User: The target is a NIPSNAP family protein from Kushneria aurantia, and the binder is an 87-residue minibinder.

Target: MMVTCCLRYVIDPLKVADFEHYAKLWIPLVEKFGGQHHGYFLPHEGANNIAVAMFSFPSLAEYEAYRAKASTDPECQAAMEHYEKTQCYFSYERSFMRPVFD

Starting binder: SAELERRIERGRRIVGLLRRFMRQNRLSGKERRDVERLIRMYEEAARTRSMDDARAFFRALFAVVGNSASLDRFLDARSPEVPALAH

The predicted pose of the binder on its target:
């Protein structure tokens, strides 16, 4: 029951640097609370406004425990303040997926 | 400021969803108290037009959503703009 959270963002293409900073904040924060981060993937060729992030937890229950711990963590709060200040993405879609690793 | 106005407008939309969540779901006592507190915090921010009050609302929103799987799922299904879900 490992679960992978896949986040597909519609980013502001004029604020890619702000979004990259958002990504750099969140990668270690997810890992701080027991997640395995697989990275953020930003536009290179093709659409200029789509980014993807993926990270895994051993279960949905552990993802929910991460969310609860993050909710009072000052670093996570600051990461969300960075988003509120910059508005670096317009929207996102969150999917919880069953990973296949080899 | 333009930043304050954006936060107030986003907060208004989110409070609309919070009120809908309360109408459409059976809430635990804790969930009801947390959501009612969020609504009061937004109303204070909208009244004072203080950046500190607006920040407090969004910080509290982040905390409440992180501790309520039912609210998390309700918002996720209905608004791709709630920042508390994008991590």
């Amino acid at each position: 029951m490992m679960v992978t959270c896949c986040l597909r963002y519609v980013i502001d293409p004029l604020k890619v640097a702000d979004f990259e900073h958002y990504a750099k904040l969140w990668i270690p924060l997810v890992e701080k609370f027991g997640g395995q981060h697989h990275g953020y993937f930003l536009p290179h060729e093709g659409a200029n406004n789509i980014a993807v992030a993926m990270f895994s937890f051993p279960s949905l229950a552990e993802y929910e425990a991460y969310r609860a711990k993050a909710s009072t963590d000052p670093e996570c709060q600051a990461a969300m303040e960075h988003y509120e200040k910059t508005q670096c993405y317009f929207s996102y879609e969150r999917s919880f997926m069953r990973p296949v690793f080899d | 400021s333009a930043e304050l106005e954006r936060r107030i407008e986003r907060g208004r939309r989110i409070v609309g969803l919070l009120r809908r969540f309360m109408r459409q779901n059976r809430l635990s006592g804790k969930e009801r108290r947390d959501v009612e507190r969020l609504i009061r915090m937004y109303e204070e921010a909208a009244r004072t037009r203080s950046m500190d009050d607006a920040r407090a609302f969004f910080r509290a929103l982040f905390a409440v959503v992180g501790n309520s799987a039912s609210l998390d799922r309700f918002l996720d299904a209905r608004s791709p703009e709630v920042p508390a879900l994008a991590h």

What is the site like?

Reply: It spans target helices bearing E81, E84 and a patch around M80, and strands bearing Y9, Y92 and R94. All structures and outcomes here are computed, not measured, with each change's effect inferred from a prediction of the complex. Each trial modifies the reference, the best binder so far.

User: The first trial makes E44R and F62W. Binder E44, in helix 2, has no steady contact; F62, in helix 3, rests on target A70, S71, C76, Q77 and M80.

Reply: The pair is predicted to strengthen binding and becomes the reference. W62 lies against target M80, E81 and E84, while R44 makes no steady contact. The larger ring may suit that surface, but neither change is tested alone.

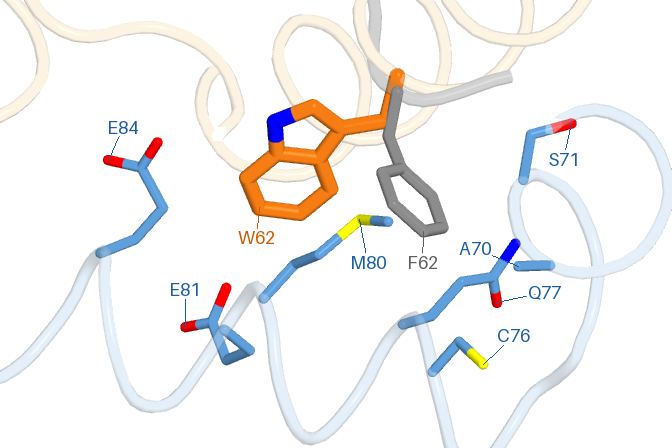
F62W near target M80, E81 and E84, with the old side chain gray, the new one orange and target residues blue. Each close-up shows one of several predicted models, with close polar atoms joined by dashes; the text counts only contacts that most of the models share.

User: What about F58M and G66K in helix 3? F58 leans on target E84, and G66 grazes E64, R67, A68 and S71.

Reply: They are predicted to be harmful. M58 still meets target E84, but K66 presses against S71 and the positively charged R67, so repulsion may contribute.

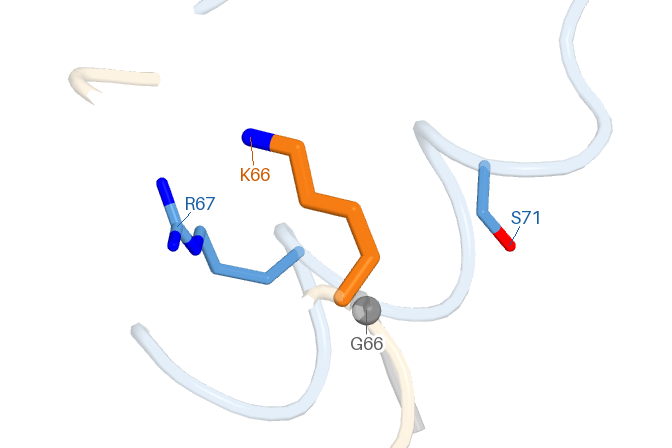
G66K beside target R67 and S71.

User: Next are R10Q in helix 1 and R55L in helix 3. These arginines form salt bridges with target E84 and E81, respectively.

Reply: This is a much poorer predicted binder. Q10 has no steady partner, and L55 only brushes target E84. Removing two positive charges from an acidic surface is the likely cost.

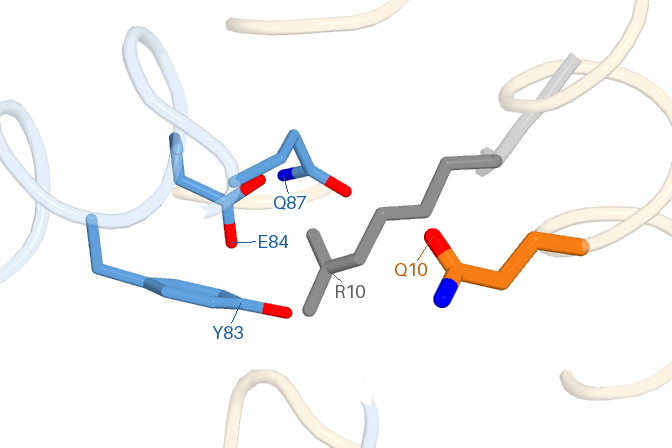
R10Q with target Y83, E84 and Q87.

User: And W62K with N67M? W62 covers target M80, E81 and E84; binder N67, in helix 3, touches A68.

Reply: The variant underperforms badly in silico. It has no reliable pose, so its contacts are unknown, though losing the aromatic ring is a plausible cause.

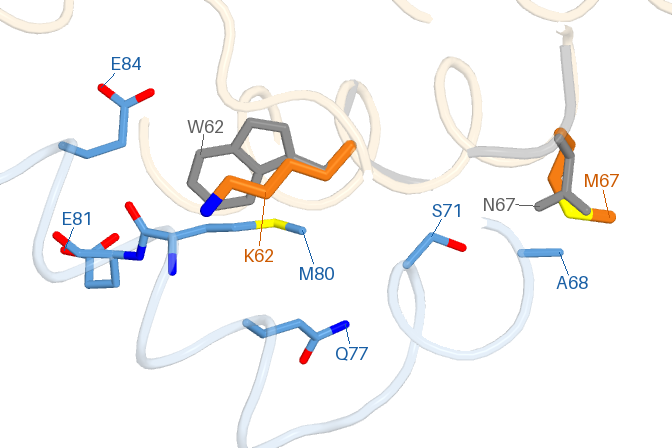
W62K and N67M laid onto the earlier design's pose, near target A68, S71 and M80.

User: How do R55Y and V65L fare in helix 3? R55 pairs with target E81, and V65 skims R67.

Reply: They are predicted to weaken binding. Y55 lies on target E84 and K85, while L65 remains marginal. Binder R7 also loses its bridge to target E81, suggesting that packing cannot replace the charge pairs.

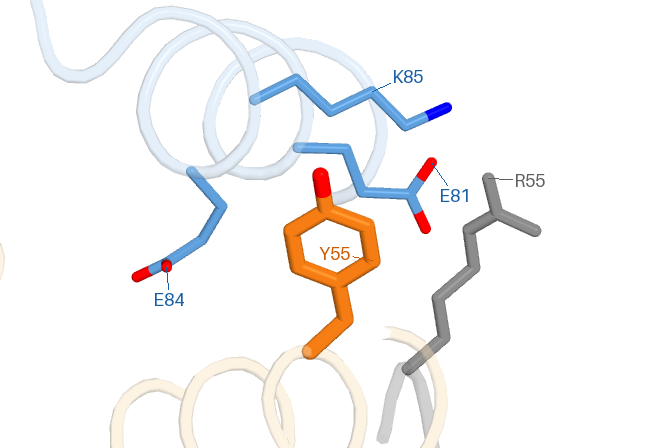
R55Y with target E81, E84 and K85.

User: Consider D76P and L85F. Binder D76, in helix 4, bridges to target R94 and hydrogen-bonds to Y92. L85, in the tail loop, touches target M80 and bonds to Y92 through its backbone.

Reply: Binding is predicted to diminish. F85 contacts target R67, S71 and M80, but P76 merely rests on Y92. Proline removes the salt bridge and may strain the helix.

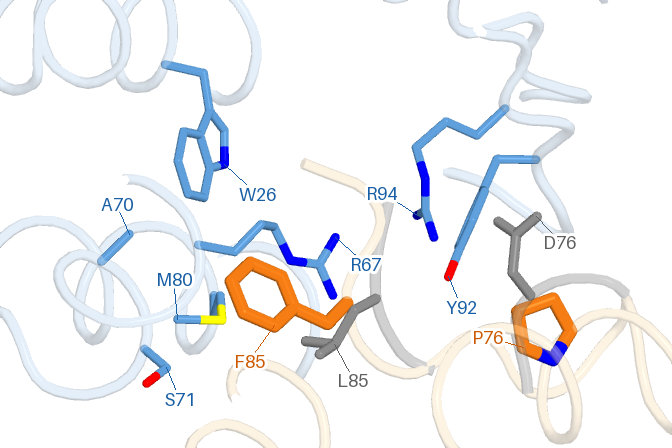
L85F and D76P with target R67, M80, Y92 and R94.

User: What of G66D and A86L? G66 lightly touches the target around R67; A86, in the tail, sits on target Y9 and Y92.

Reply: The pair is predicted to be very harmful. D66 gains a salt bridge with target R67 and L86 reaches L7, yet binder L85 and H87 lose hydrogen bonds. The added bulk may displace the tail.

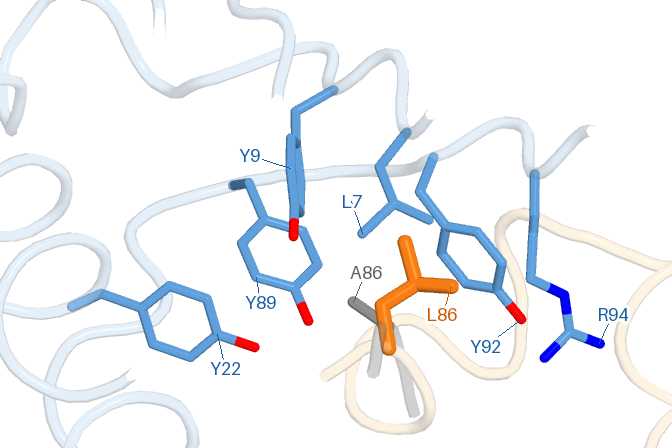
A86L among target L7, Y9 and Y92.

User: Now A84G and A86Q in the tail. A84 grazes target Y92, and A86 contacts Y9 and Y92.

Reply: These are predicted to be harmless, with no real gain, so the reference stays. G84 remains peripheral. Q86 hydrogen-bonds to target Y92, perhaps offsetting the bond that binder L85 loses there.

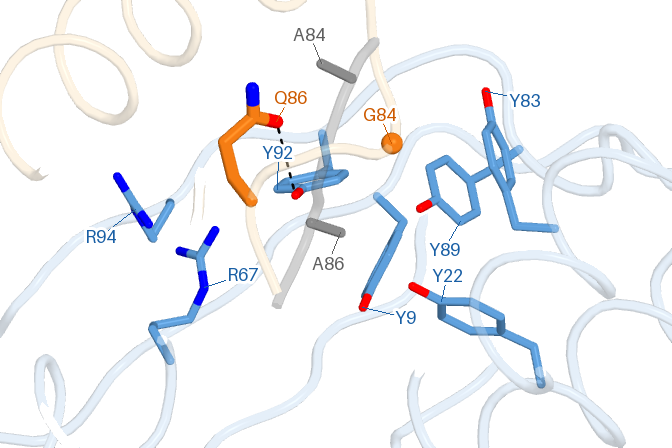
A86Q and A84G with target Y9, Y92 and R94.

User: What about N67L and A84W? N67 rests on target A68, while A84 hardly meets Y92.

Reply: The result is a poorer predicted binder. L67 keeps the contact with target A68, and W84 only skims its neighbours despite its size. The contacts don't explain the decline.

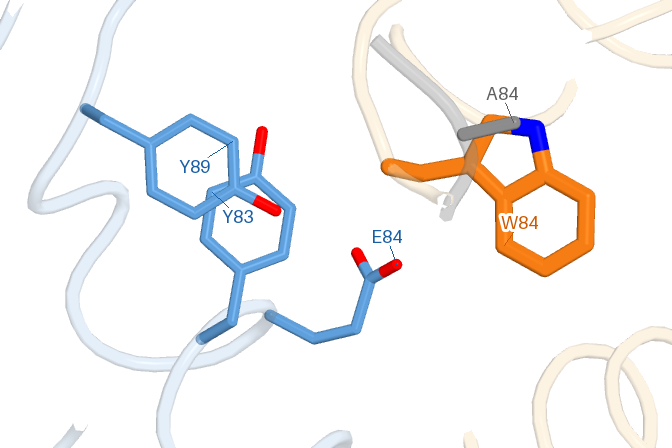
A84W near target Y83, E84 and Y89.

User: And N67S with A86I, where the old residues touch target A68 and the Y9–Y92 pair, respectively?

Reply: Predicted binding is essentially unchanged, and neither is kept. S67 has no steady contact, while I86 nestles against target L7, R67 and Y92. Losses and gains may cancel.

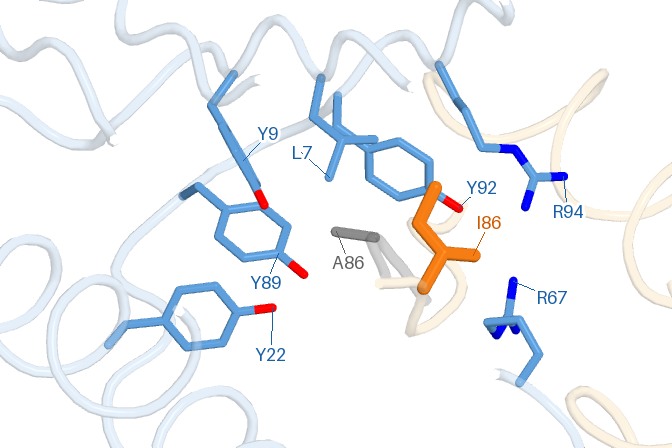
A86I with target L7, R67 and Y92.

User: Take D76N and S79G in helix 4. D76 pairs with target R94 and bonds to Y92; S79 hydrogen-bonds to Y92's backbone.

Reply: They are predicted to weaken binding sharply. N76 bonds to target R94's backbone but forms no salt bridge, and G79 loses contact. Two polar anchors are compromised, and glycine may also loosen the helix.

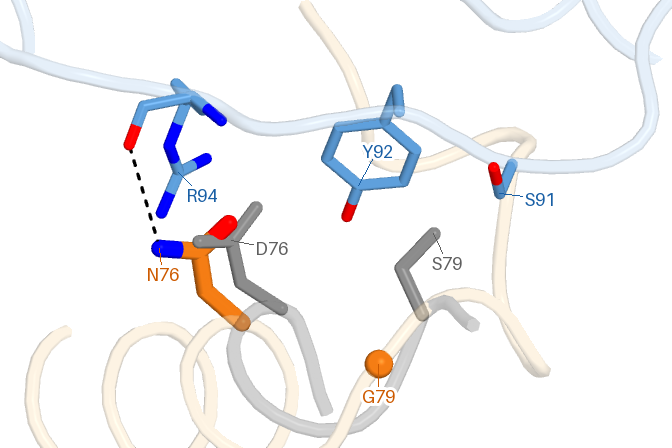
D76N and S79G beside target S91, Y92 and R94.

User: What happens with R7Y and A86S? Binder R7, in helix 1, bridges to target E81, and A86 lies on Y9 and Y92.

Reply: This variant falls far behind in silico. S86 adds hydrogen bonds to target Y9 and Y22, but Y7 only leans on E84. The lost charge pair is a likely cause, though burying serine's hydroxyl could also cost something.

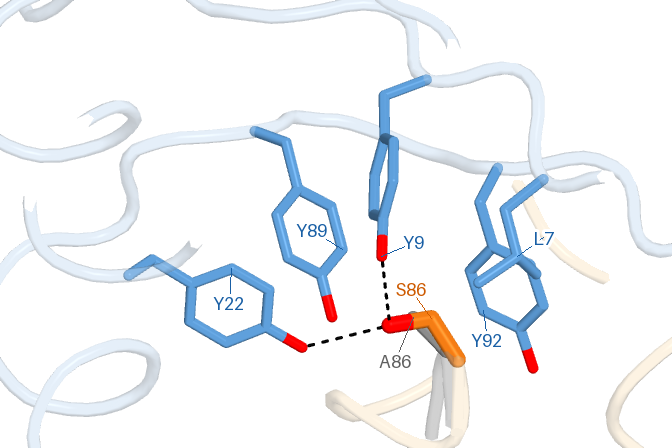
A86S with target Y9, Y22 and Y92.

User: How about W62F and N67Q? W62 sits on target M80, E81 and E84, and N67 on A68.

Reply: They are predicted to boost binding, and both enter the reference. F62 returns to target A70, S71, C76, Q77 and M80. Q67 hydrogen-bonds to target S71 and A68's backbone, probably helped by its longer reach. Tryptophan is evidently not required at 62.

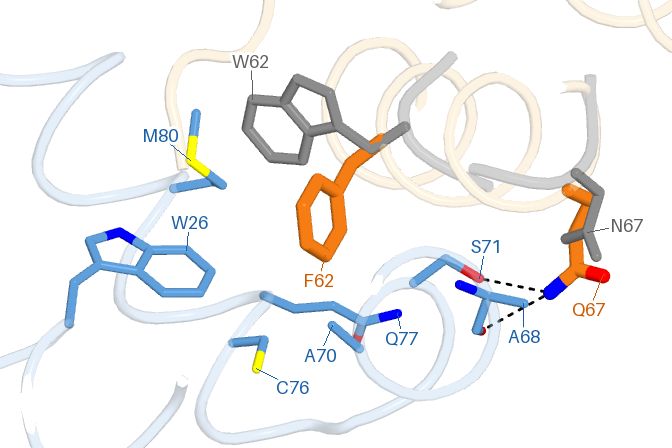
W62F and N67Q with target A68, S71 and M80.

User: Next, R10H and V65I. R10 touches target Y83 and bridges to E84; V65 brushes R67.

Reply: The variant underperforms in silico. H10 retains target Y83 but offers E84 only a hydrogen bond, and I65 adds little. Mostly uncharged histidine is probably a weaker partner for glutamate.

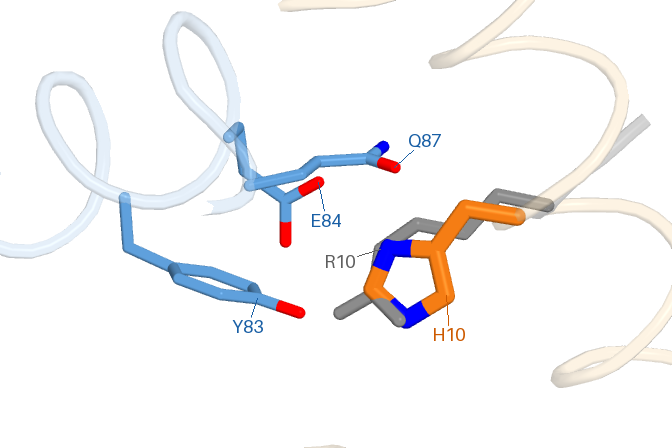
R10H with target Y83, E84 and Q87.

User: And R7A with R55M? Both arginines form salt bridges with target E81.

Reply: This is predicted to be harmful. A7 loses contact, while M55 lies against target E81 and E84. Binder R59 picks up a bridge to target E81, which may partly compensate.

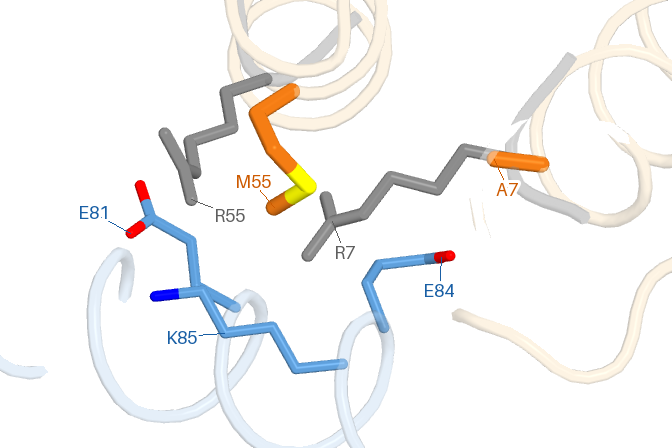
R55M and R7A near target E81, E84 and K85.

User: What about Q67W and D76T? Q67 bonds to target A68 and S71, and D76 pairs with R94.

Reply: Predicted binding weakens. W67 scarcely reaches target A68 and S71; T76 bonds to Y92 but cannot balance R94's charge. Either loss could be responsible.

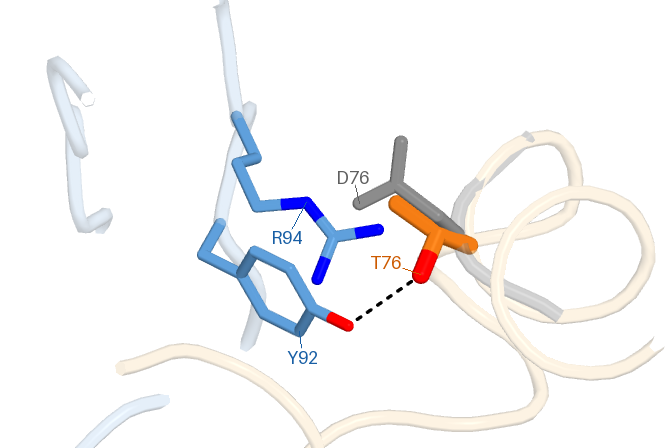
D76T beside target Y92 and R94.

User: Then F62V and G66W? F62 covers the target patch from A70 to M80, and G66 makes a backbone hydrogen bond with A68.

Reply: They are predicted to diminish binding greatly. V62 retains only target M80, while W66 occupies W26, A70, S71 and M80 without the backbone bond. A ring supplied from 66 apparently cannot substitute for one at 62.

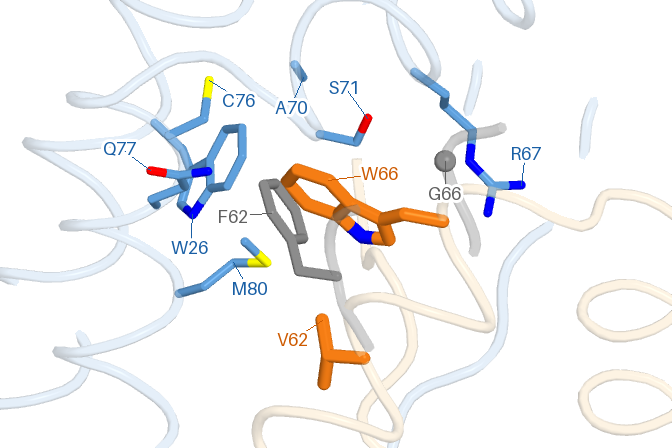
G66W and F62V with target W26, A70, S71 and M80.

User: How do P80D and L85F do? Binder P80, in helix 4, grazes target S91, and L85 bonds to Y92 through its backbone.

Reply: The pair is predicted to be helpful and becomes the reference. F85 rests on target M80 and makes a backbone bond to R67, while D80 stays peripheral. The tail may be better seated, although removing a helical proline could matter too. L85F's earlier setback may therefore reflect its partner, D76P.

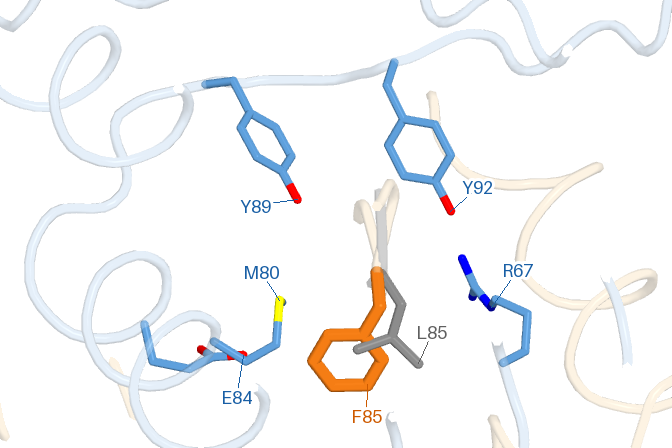
L85F with target R67, M80 and Y92.

User: Which design is best overall?

Reply: That one, carrying E44R, N67Q, P80D and L85F, with F62 restored. It is a far better predicted binder than the start, with a confidently modelled interface.

Final binder: SAELERRIERGRRIVGLLRRFMRQNRLSGKERRDVERLIRMYERAARTRSMDDARAFFRALFAVVGQSASLDRFLDARSDEVPAFAH

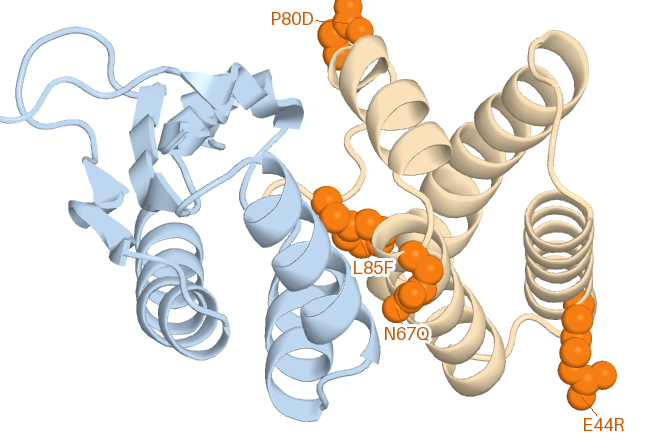
The final complex, with the target pale blue, the binder pale orange and changed side chains as orange spheres.

User: What does this target want from a binder?

Reply: The predictions favor arginines at binder positions 7, 10 and 55, facing target E81 and E84, and an aromatic ring at 62 over target M80. They favor glutamine at 67 for bonding to target A68 and S71, aspartate at 76 for R94, and serine at 79 for Y92's backbone. Binder D72 also pairs with target R67 and R94, though it is never varied. In the tail, the best design sets F85 on target M80 and A86 against L7, Y9 and Y92.

The predictions argue against neutralizing those charges, replacing the ring at 62 with a small or charged side chain, enlarging G66, or putting hydrophobic residues at 67. Because changes come in pairs, each single-position preference remains an inference.